Client: The site puts a strand beside a helix, with glutamates scattered among alanines and small polar residues. How does a nanobody grip a surface with so much charge and so little greasy bulk? The target is an anti-sigma factor antagonist from Actinomycetota, possibly just one domain of it.

The target sequence is: MSGAEATEFSVETIGSAHGAPVLAVHGQADLHTAPELRAAITNAIDGGAKGMVVDLSEATFIDSMTLGVLLGAVKRLRPTGGKVGIVCVDPHIRRIFEITLLDRVFSIHTDRAGALAVADGSA

The starting nanobody is: QVQLVESGGGLVQTGGSLRLSCAASGRTFLIYAMGWFRQAPGKEREFVSSIWVNLPTTFYANSVKGRFTISRDNAKNTVYLQMNSLKAEDTAVYYCAASNRYHRRMELEELYNYWGQGTQVTVSS

A model of the two together, with the target as the first chain:
């Protein structure tokens, strides 16, 4: 992705043929960008998603507001048994999940394939 | 797969008004933004306006601010471009476009994944 994504926050939805959507987060995710991420989660659920992946590989920062938005997705998917998989390779961001013990709530993966296996099924 | 169908183009006199519509169908949950680009003969396609889906944010090219208004009917997955005070330089093929991304610079053409076939707008004196 040229120039458009270097420093700018964005949320991109990537559909798979028969699987859970992937929501790819770029840039800094915080209070100011939480509405976009929340809308992306709502769009997926309203579109019939039974689980989803949030890919933080291109995220440069996340905060407690962003974590709250992600927990909202878990809460909304719980009635149908749906799961939220996280792709996270940056050790600083991964540490945030560890410190908050949210790695017990989310399945944390180093790539999309692993996260999708959980989000698509009950692995 | 998303499909976009434009309508509402035509011939109008300088100073007149026209409303374009673009209806999205298919896997519309993939659409985070919809908008319009235009291309006059021999020129590069240029951004006109766009709107985020399910959020209130709109974007306009400087050349159309104050004259054009973009809006969306969420229930119909349809966006509208109300074009007022039309000028000869507004003559172009208008393309509906959709993006799978919320981005703060929606004027960037590379963000748009789905395109309509275009509708001609001709402004004559």
């Amino acid at each position: 992705m040229s120039g458009a994504e270097a420093t700018e926050f964005s949320v991109e939805t990537i559909g798979s043929a028969h699987g859970a959507p992937v929501l790819a987060v770029h840039g800094q995710a915080d209070l100011h960008t939480a509405p976009e991420l929340r809308a992306a989660i709502t769009n997926a659920i309203d579109g019939g998603a039974k689980g989803m992946v949030v890919d933080l590989s291109e995220a440069t920062f996340i905060d407690s507001m962003t974590l709250g938005v992600l927990l909202g997705a878990v809460k909304r998917l719980r009635p149908t048994g749906g799961k939220v998989g996280i792709v996270c390779v940056d050790p600083h961001i991964r540490r945030i999940f560890e410190i908050t013990l949210l790695d017990r709530v989310f399945s944390i993966h180093t790539d999309r394939a692993g996260a999708l296996a959980v989000a698509d099924g009950s692995a | 797969q998303v499909q976009l169908v434009e309508s509402g183009g035509g011939l109008v006199q300088t100073g007149g008004s026209l409303r374009l519509s673009c209806a999205a169908s298919g896997r519309t949950f993939l659409i985070y933004a919809m908008g319009w680009f235009r291309q006059a003969p021999g020129k590069e396609r240029e951004f006109v306006s766009s709107i985020w889906v399910n959020l209130p944010t709109t974007f306009y090219a400087n050349s159309v601010k104050g004259r054009f208004t973009i809006s969306r009917d969420n229930a119909k997955n349809t966006v509208y471009l109300q074009m007022n005070s039309l000028k000869a330089e507004d003559t172009a093929v208008y393309y509906c476009a959709a993006s799978n991304r919320y981005h703060r610079r929606m004027e960037l053409e590379e963000l748009y994944n789905y395109w309509g076939q275009g509708t001609q707008v001709t402004v004559s004196s």

Consultant: Any polar group it buries gives up water and needs a partner in return. All structures and binding outcomes here are computed, not measured. Numbering runs sequentially along each chain, without an antibody scheme.

Client: In the binder's CDR3, R104 forms a salt bridge with target E36 and a hydrogen bond to the backbone of H32. Should I prioritize R104F?

Consultant: No, predicted binding falls sharply, and no reliable complex emerges. Phenylalanine can supply neither the charge nor the hydrogen bond, which probably explains the loss.

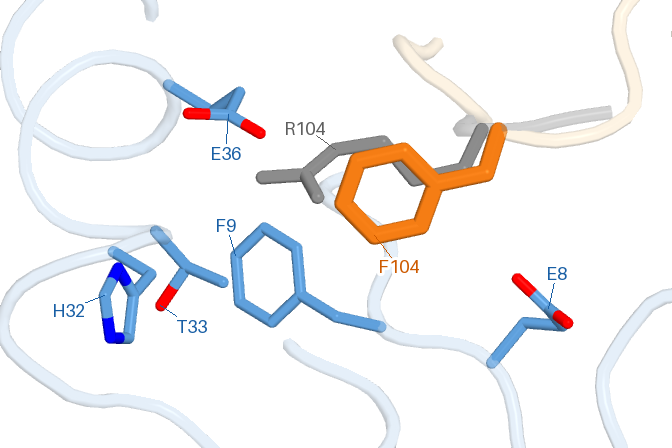
R104F laid onto the earlier pose near target E8, H32 and E36, with the old side chain gray, the new one orange and target residues blue. Throughout, dashed lines are the polar contacts of just the one model drawn; some don't hold up in repeat predictions, and the text doesn't count them.

Client: Binder L30 rests on target T13, and L55 on P35, E36 and A39. R101 lies against S10 and E12, with salt bridges to E5 and E12. Is L30F+L55V+R101K beneficial?

Consultant: No, it is predicted to be very detrimental, leaving the binder's position uncertain. Lysine keeps the charge and both leucine sites stay hydrophobic, so shape may be at fault, but no single replacement can be blamed.

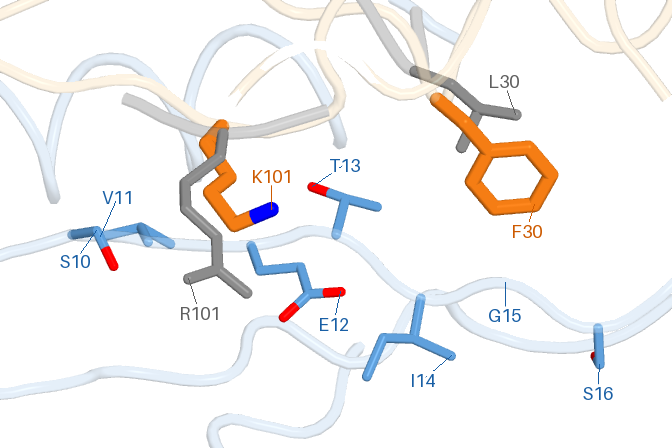
R101K and L30F beside the target stretch from S10 to S16.

Client: N54, in the binder's CDR2, hydrogen-bonds to target N43. Is N54S a gain-of-affinity replacement?

Consultant: No, expected affinity drops steeply, with no trustworthy pose. Serine is polar too, but may be too short to reach N43.

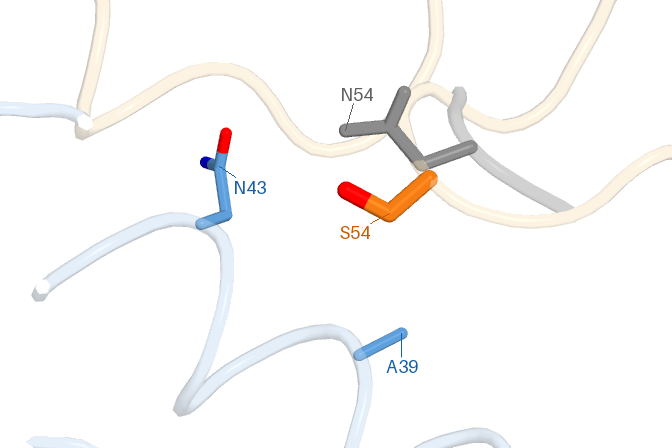
N54S near target A39 and N43.

Client: Binder W52 leans on target E36. Evaluate the effect of W52L.

Consultant: Predicted affinity decreases. Leucine makes no consistent target contact, which suggests that the broad indole ring is needed to reach the glutamate.

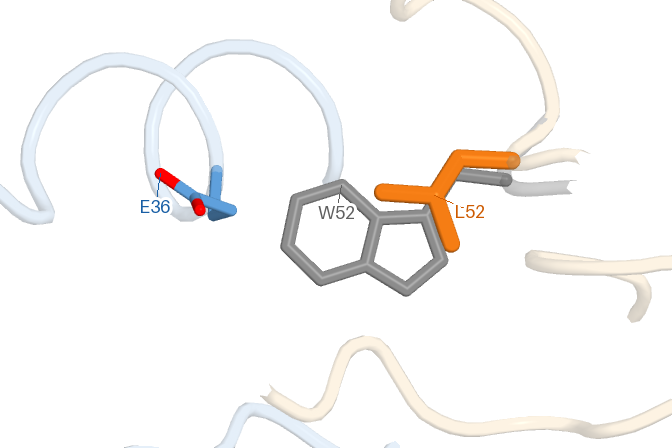
W52L beside target E36.

Client: Binder Y32 touches target V11, T13, A40 and N43. N100 hydrogen-bonds with the T13 backbone. Y102 pairs backbones with V11, covers E36, A39 and A40, and hydrogen-bonds to N43. Should I prioritize Y32R+N100R+Y102F?

Consultant: No, modelled binding falls a long way, and the docking is unreliable. Losing the Y102 hydroxyl or crowding in two arginines could each hurt, but their effects cannot be separated.

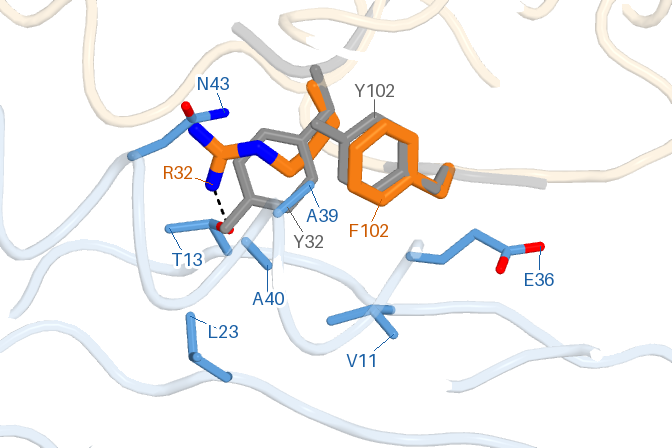
Y102F and Y32R among target V11, T13, E36, A39, A40 and N43.

Client: Binder L55 sits on the target helix at P35, E36 and A39. Can L55P be regarded as beneficial?

Consultant: No, it is computed to be highly detrimental, with no dependable pose. Proline has less reach and restricts the backbone, so it may both uncover the helix and distort CDR2.

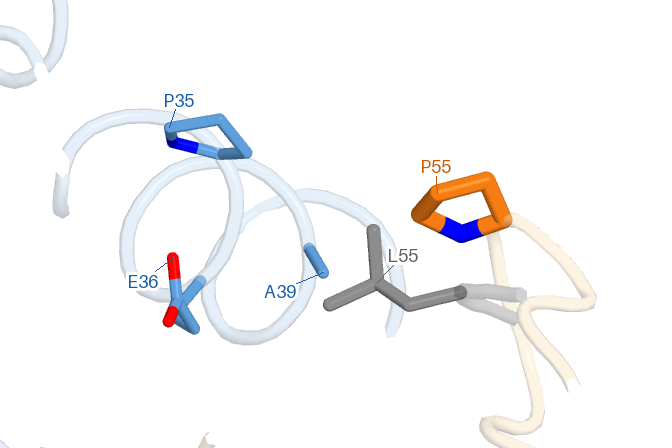
L55P next to target P35, E36 and A39.

Client: Does L55F gain affinity at that same helical patch?

Consultant: No, predicted affinity is greatly reduced, and the binder again has no clear placement. The patch seems to need leucine's particular shape, beyond mere hydrophobicity.

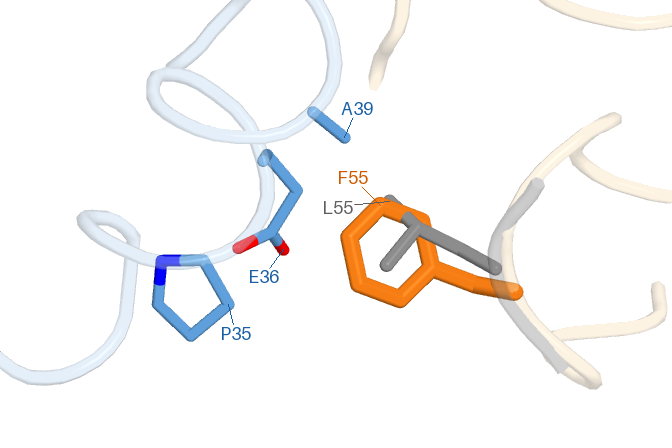
L55F next to target P35, E36 and A39.

Client: Binder R101 has its salt bridges to target E5 and E12 and touches S10, while E107 and L108 make no steady contact. Evaluate R101Q+E107G+L108M.

Consultant: Predicted affinity increases, making this the best design so far, and all three replacements carry forward. Q101 lies against E12 without the salt bridges, and G107 and M108 stay off the target. Those bridges appear dispensable, perhaps because exposed ion pairs barely repay the water they displace. The contacts don't explain the gain, and no one replacement can take the credit.

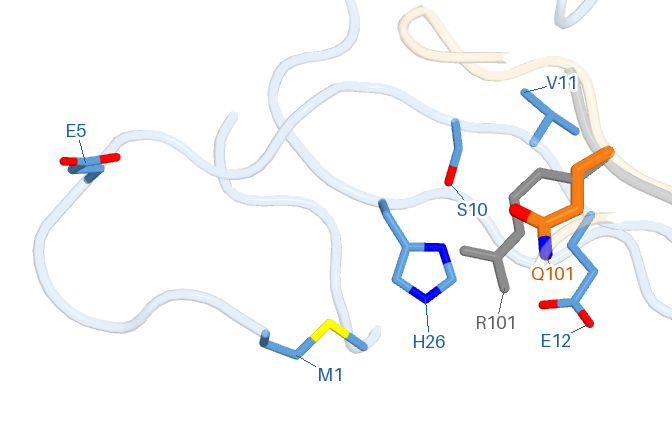
R101Q near target E5, S10 and E12.

Client: Binder F29 touches target G47, L55 covers its helical patch, and Y102 spans strand and helix from V11 to N43. Should I prioritize F29K+L55M+Y102H?

Consultant: No, expected binding is far below the best design so far, with no credible complex. Histidine may not span what tyrosine does, though either other replacement could be responsible.

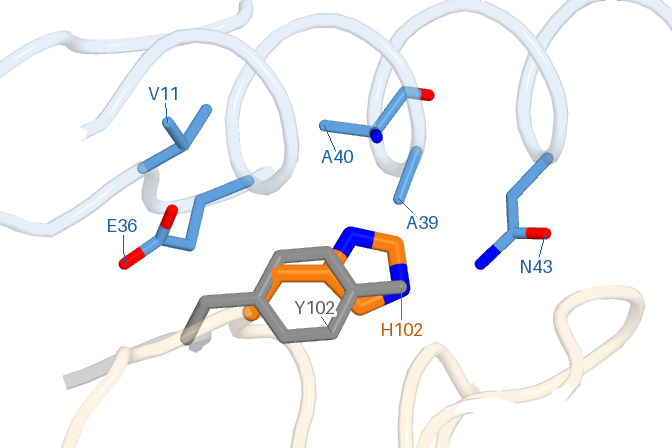
Y102H among target V11, E36, A39, A40 and N43.

Client: Binder R27 now only grazes target S16 and A17, W52 meets E36, and N100 bonds to the T13 backbone. Is R27T+W52L+N100Y beneficial?

Consultant: No, the prediction is strongly detrimental and the pose uncertain. W52L already hurts alone, and tyrosine at 100 may add crowding against the strand.

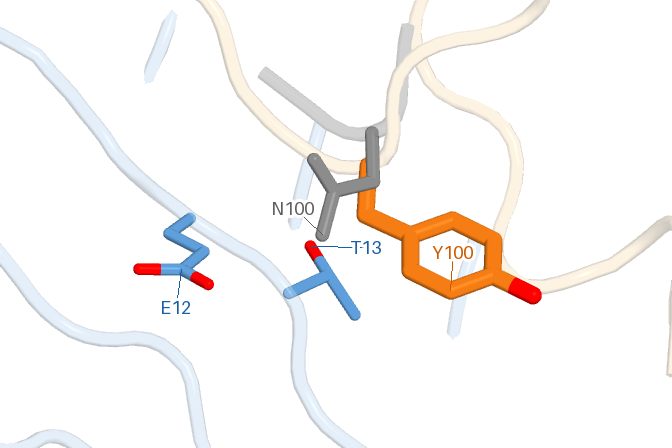
N100Y beside target E12 and T13.

Client: Is N54Y, at the binder's hydrogen bond to target N43, a gain-of-affinity replacement?

Consultant: No, it cuts predicted affinity heavily, and no convincing pose remains. With both smaller serine and larger tyrosine faring badly, asparagine's length and amide geometry seem to matter.

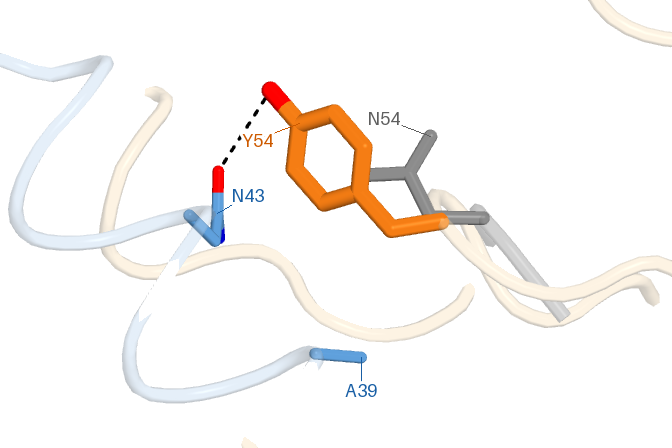
N54Y near target A39 and N43.

Client: Binder R27 skims target S16 and A17, Y32 touches T13, A40 and N43, and L55 meets P35, E36 and A39. Evaluate R27H+Y32G+L55I.

Consultant: Modelled affinity decreases greatly, with no well-defined complex. Isoleucine branches closer to the backbone than leucine and may fit poorly, while glycine may loosen CDR1. The cause is not isolated.

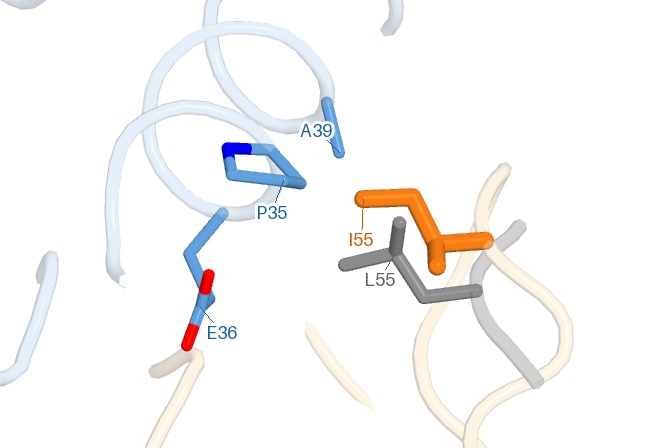
L55I next to target P35, E36 and A39.

Client: Take binder F29 on target G47, L55 on the helix, and Y102 between V11 and N43. Should I prioritize F29Y+L55I+Y102W?

Consultant: No, predicted binding is much weaker, and the placement is doubtful. Tryptophan is bulkier and lacks tyrosine's hydroxyl, but L55I is present again and clouds any conclusion.

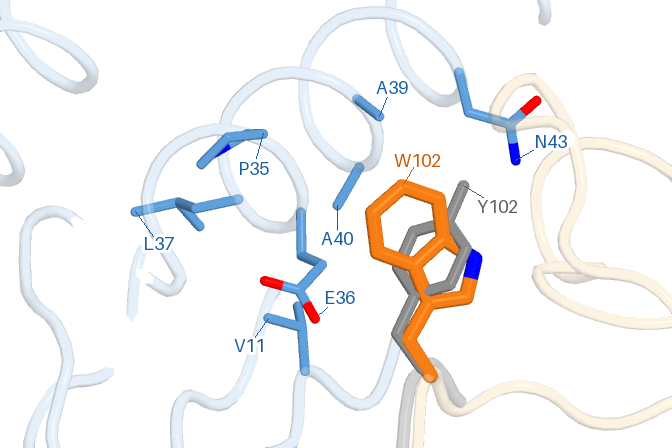
Y102W among target V11, E36, A39, A40 and N43.

Client: Binder L30 only brushes target T13 in the best design so far. Can L30D be regarded as beneficial?

Consultant: No, it is expected to be severely detrimental, with no reliable pose. So light a contact doesn't explain that. An added negative charge may be unwelcome near this acidic surface, or leucine may support CDR1.

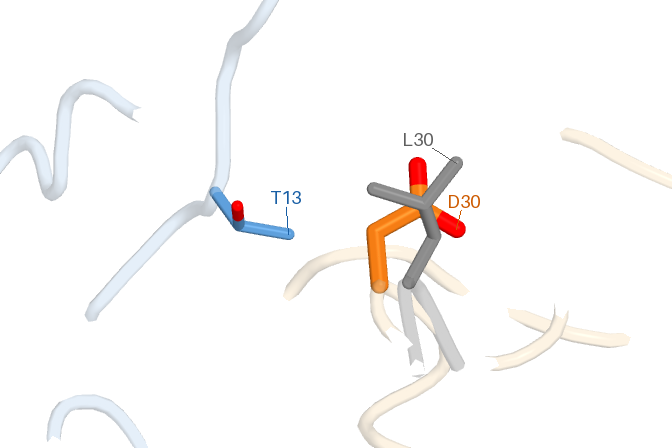
L30D laid onto the earlier pose beside target T13.

Client: Binder Y32 lies against target T13, A40 and N43. Is Y32N a gain-of-affinity replacement?

Consultant: Yes, predicted affinity improves, and Y32N joins the best design so far. N32 hydrogen-bonds to T13 and the backbone of V11, while binder F29 shifts from G47 to A44. The small amide probably satisfies polar groups on the strand that the ring merely covered.

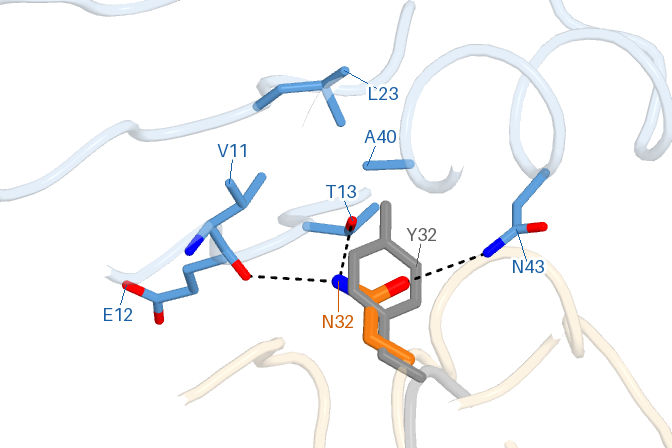
Y32N near target V11, T13, A40 and N43.

Client: With N32 in place, evaluate L55P, where the binder's leucine contacts target P35, E36 and A39.

Consultant: Predicted affinity decreases sharply, though this mutant does yield a pose. Proline touches only A39. Binder F29 also leaves A44, N32 loses its bond to V11, and N54 its bond to N43. Leucine therefore seems to help seat both CDR1 and CDR2.

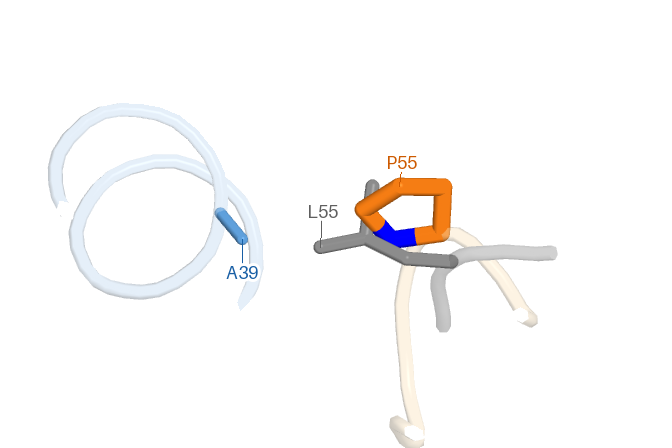
L55P beside target A39, with the old binder laid onto the new pose.

Client: Binder N32 hydrogen-bonds to target V11 and T13. Should I prioritize N32F?

Consultant: No, computed binding falls. Phenylalanine rests on T13, A40 and N43, much as tyrosine does, without those bonds. Binder F29 returns from A44 to G47, N100 stops pressing on E12, and Y102 gains contact with V11. This supports hydrogen bonding over aromatic bulk at position 32.

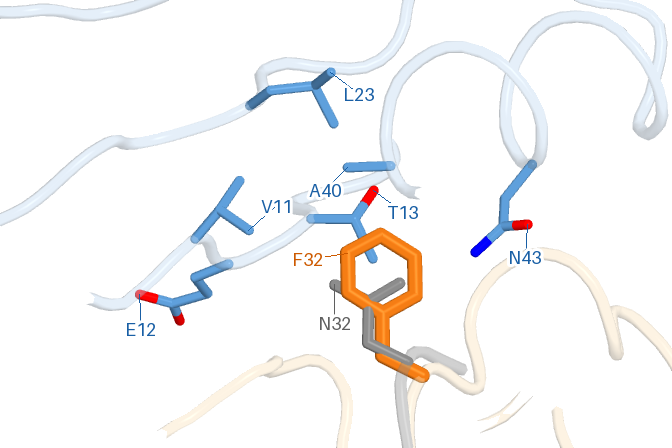
N32F near target V11, T13, A40 and N43.

Client: Binder F29 rests on target A44. Is F29Y beneficial?

Consultant: No, it looks inconsequential, with predicted binding about the same, so F29 stays. Tyrosine only skims T13, G15, S16, P21, N43 and G47, and N32 loses its bond to the V11 backbone. The contacts don't show why that costs so little.

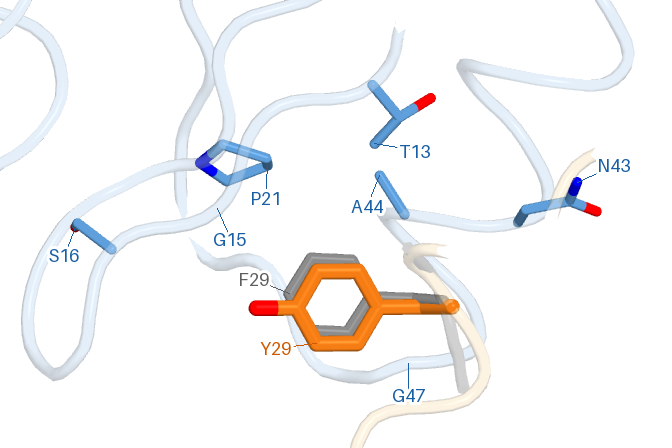
F29Y among target T13, G15, S16, P21, N43, A44 and G47.

Client: Which design comes out best overall?

Consultant: The one carrying Y32N+R101Q+E107G+L108M. Its interface is modelled with confidence, and its predicted binding is far better than the start's.

Its sequence is: QVQLVESGGGLVQTGGSLRLSCAASGRTFLINAMGWFRQAPGKEREFVSSIWVNLPTTFYANSVKGRFTISRDNAKNTVYLQMNSLKAEDTAVYYCAASNQYHRRMGMEELYNYWGQGTQVTVSS

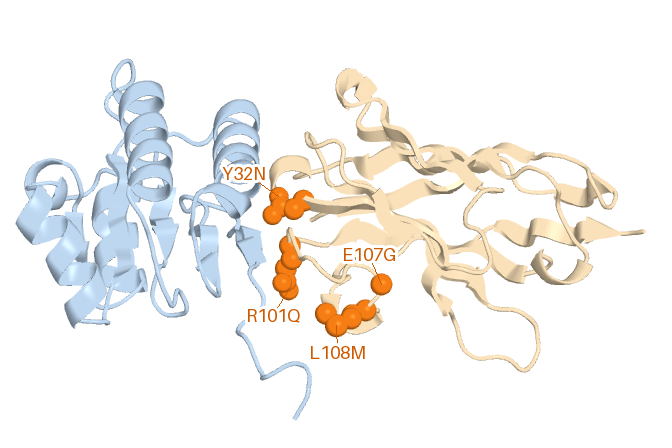
The final complex, with the target pale blue, the binder pale orange and side chains that differ from the start as orange spheres.

Client: So what does this target want from a binder?

Consultant: Along the target strand, the predictions favor hydrogen bonds. Binder N100 and Y102 pair backbones with T13 and V11, and a small amide at 32 bonds to the same residues. Y102 also reaches the helix, although it and N100 are only varied alongside other replacements.

On the helix, they favor arginine at binder 104 to pair with E36, tryptophan at 52 against that glutamate, asparagine at 54 for N43, and leucine at 55 over P35, E36 and A39. Positive charge is not needed everywhere, since glutamine serves at 101 in the company of G107 and M108, and position 29 accepts phenylalanine or tyrosine.

They argue against an aromatic ring at 32 or 104, aspartate at 30, leucine at 52, serine or tyrosine at 54, and proline or phenylalanine at 55. Every mutant that gives up L55 is predicted to bind far worse.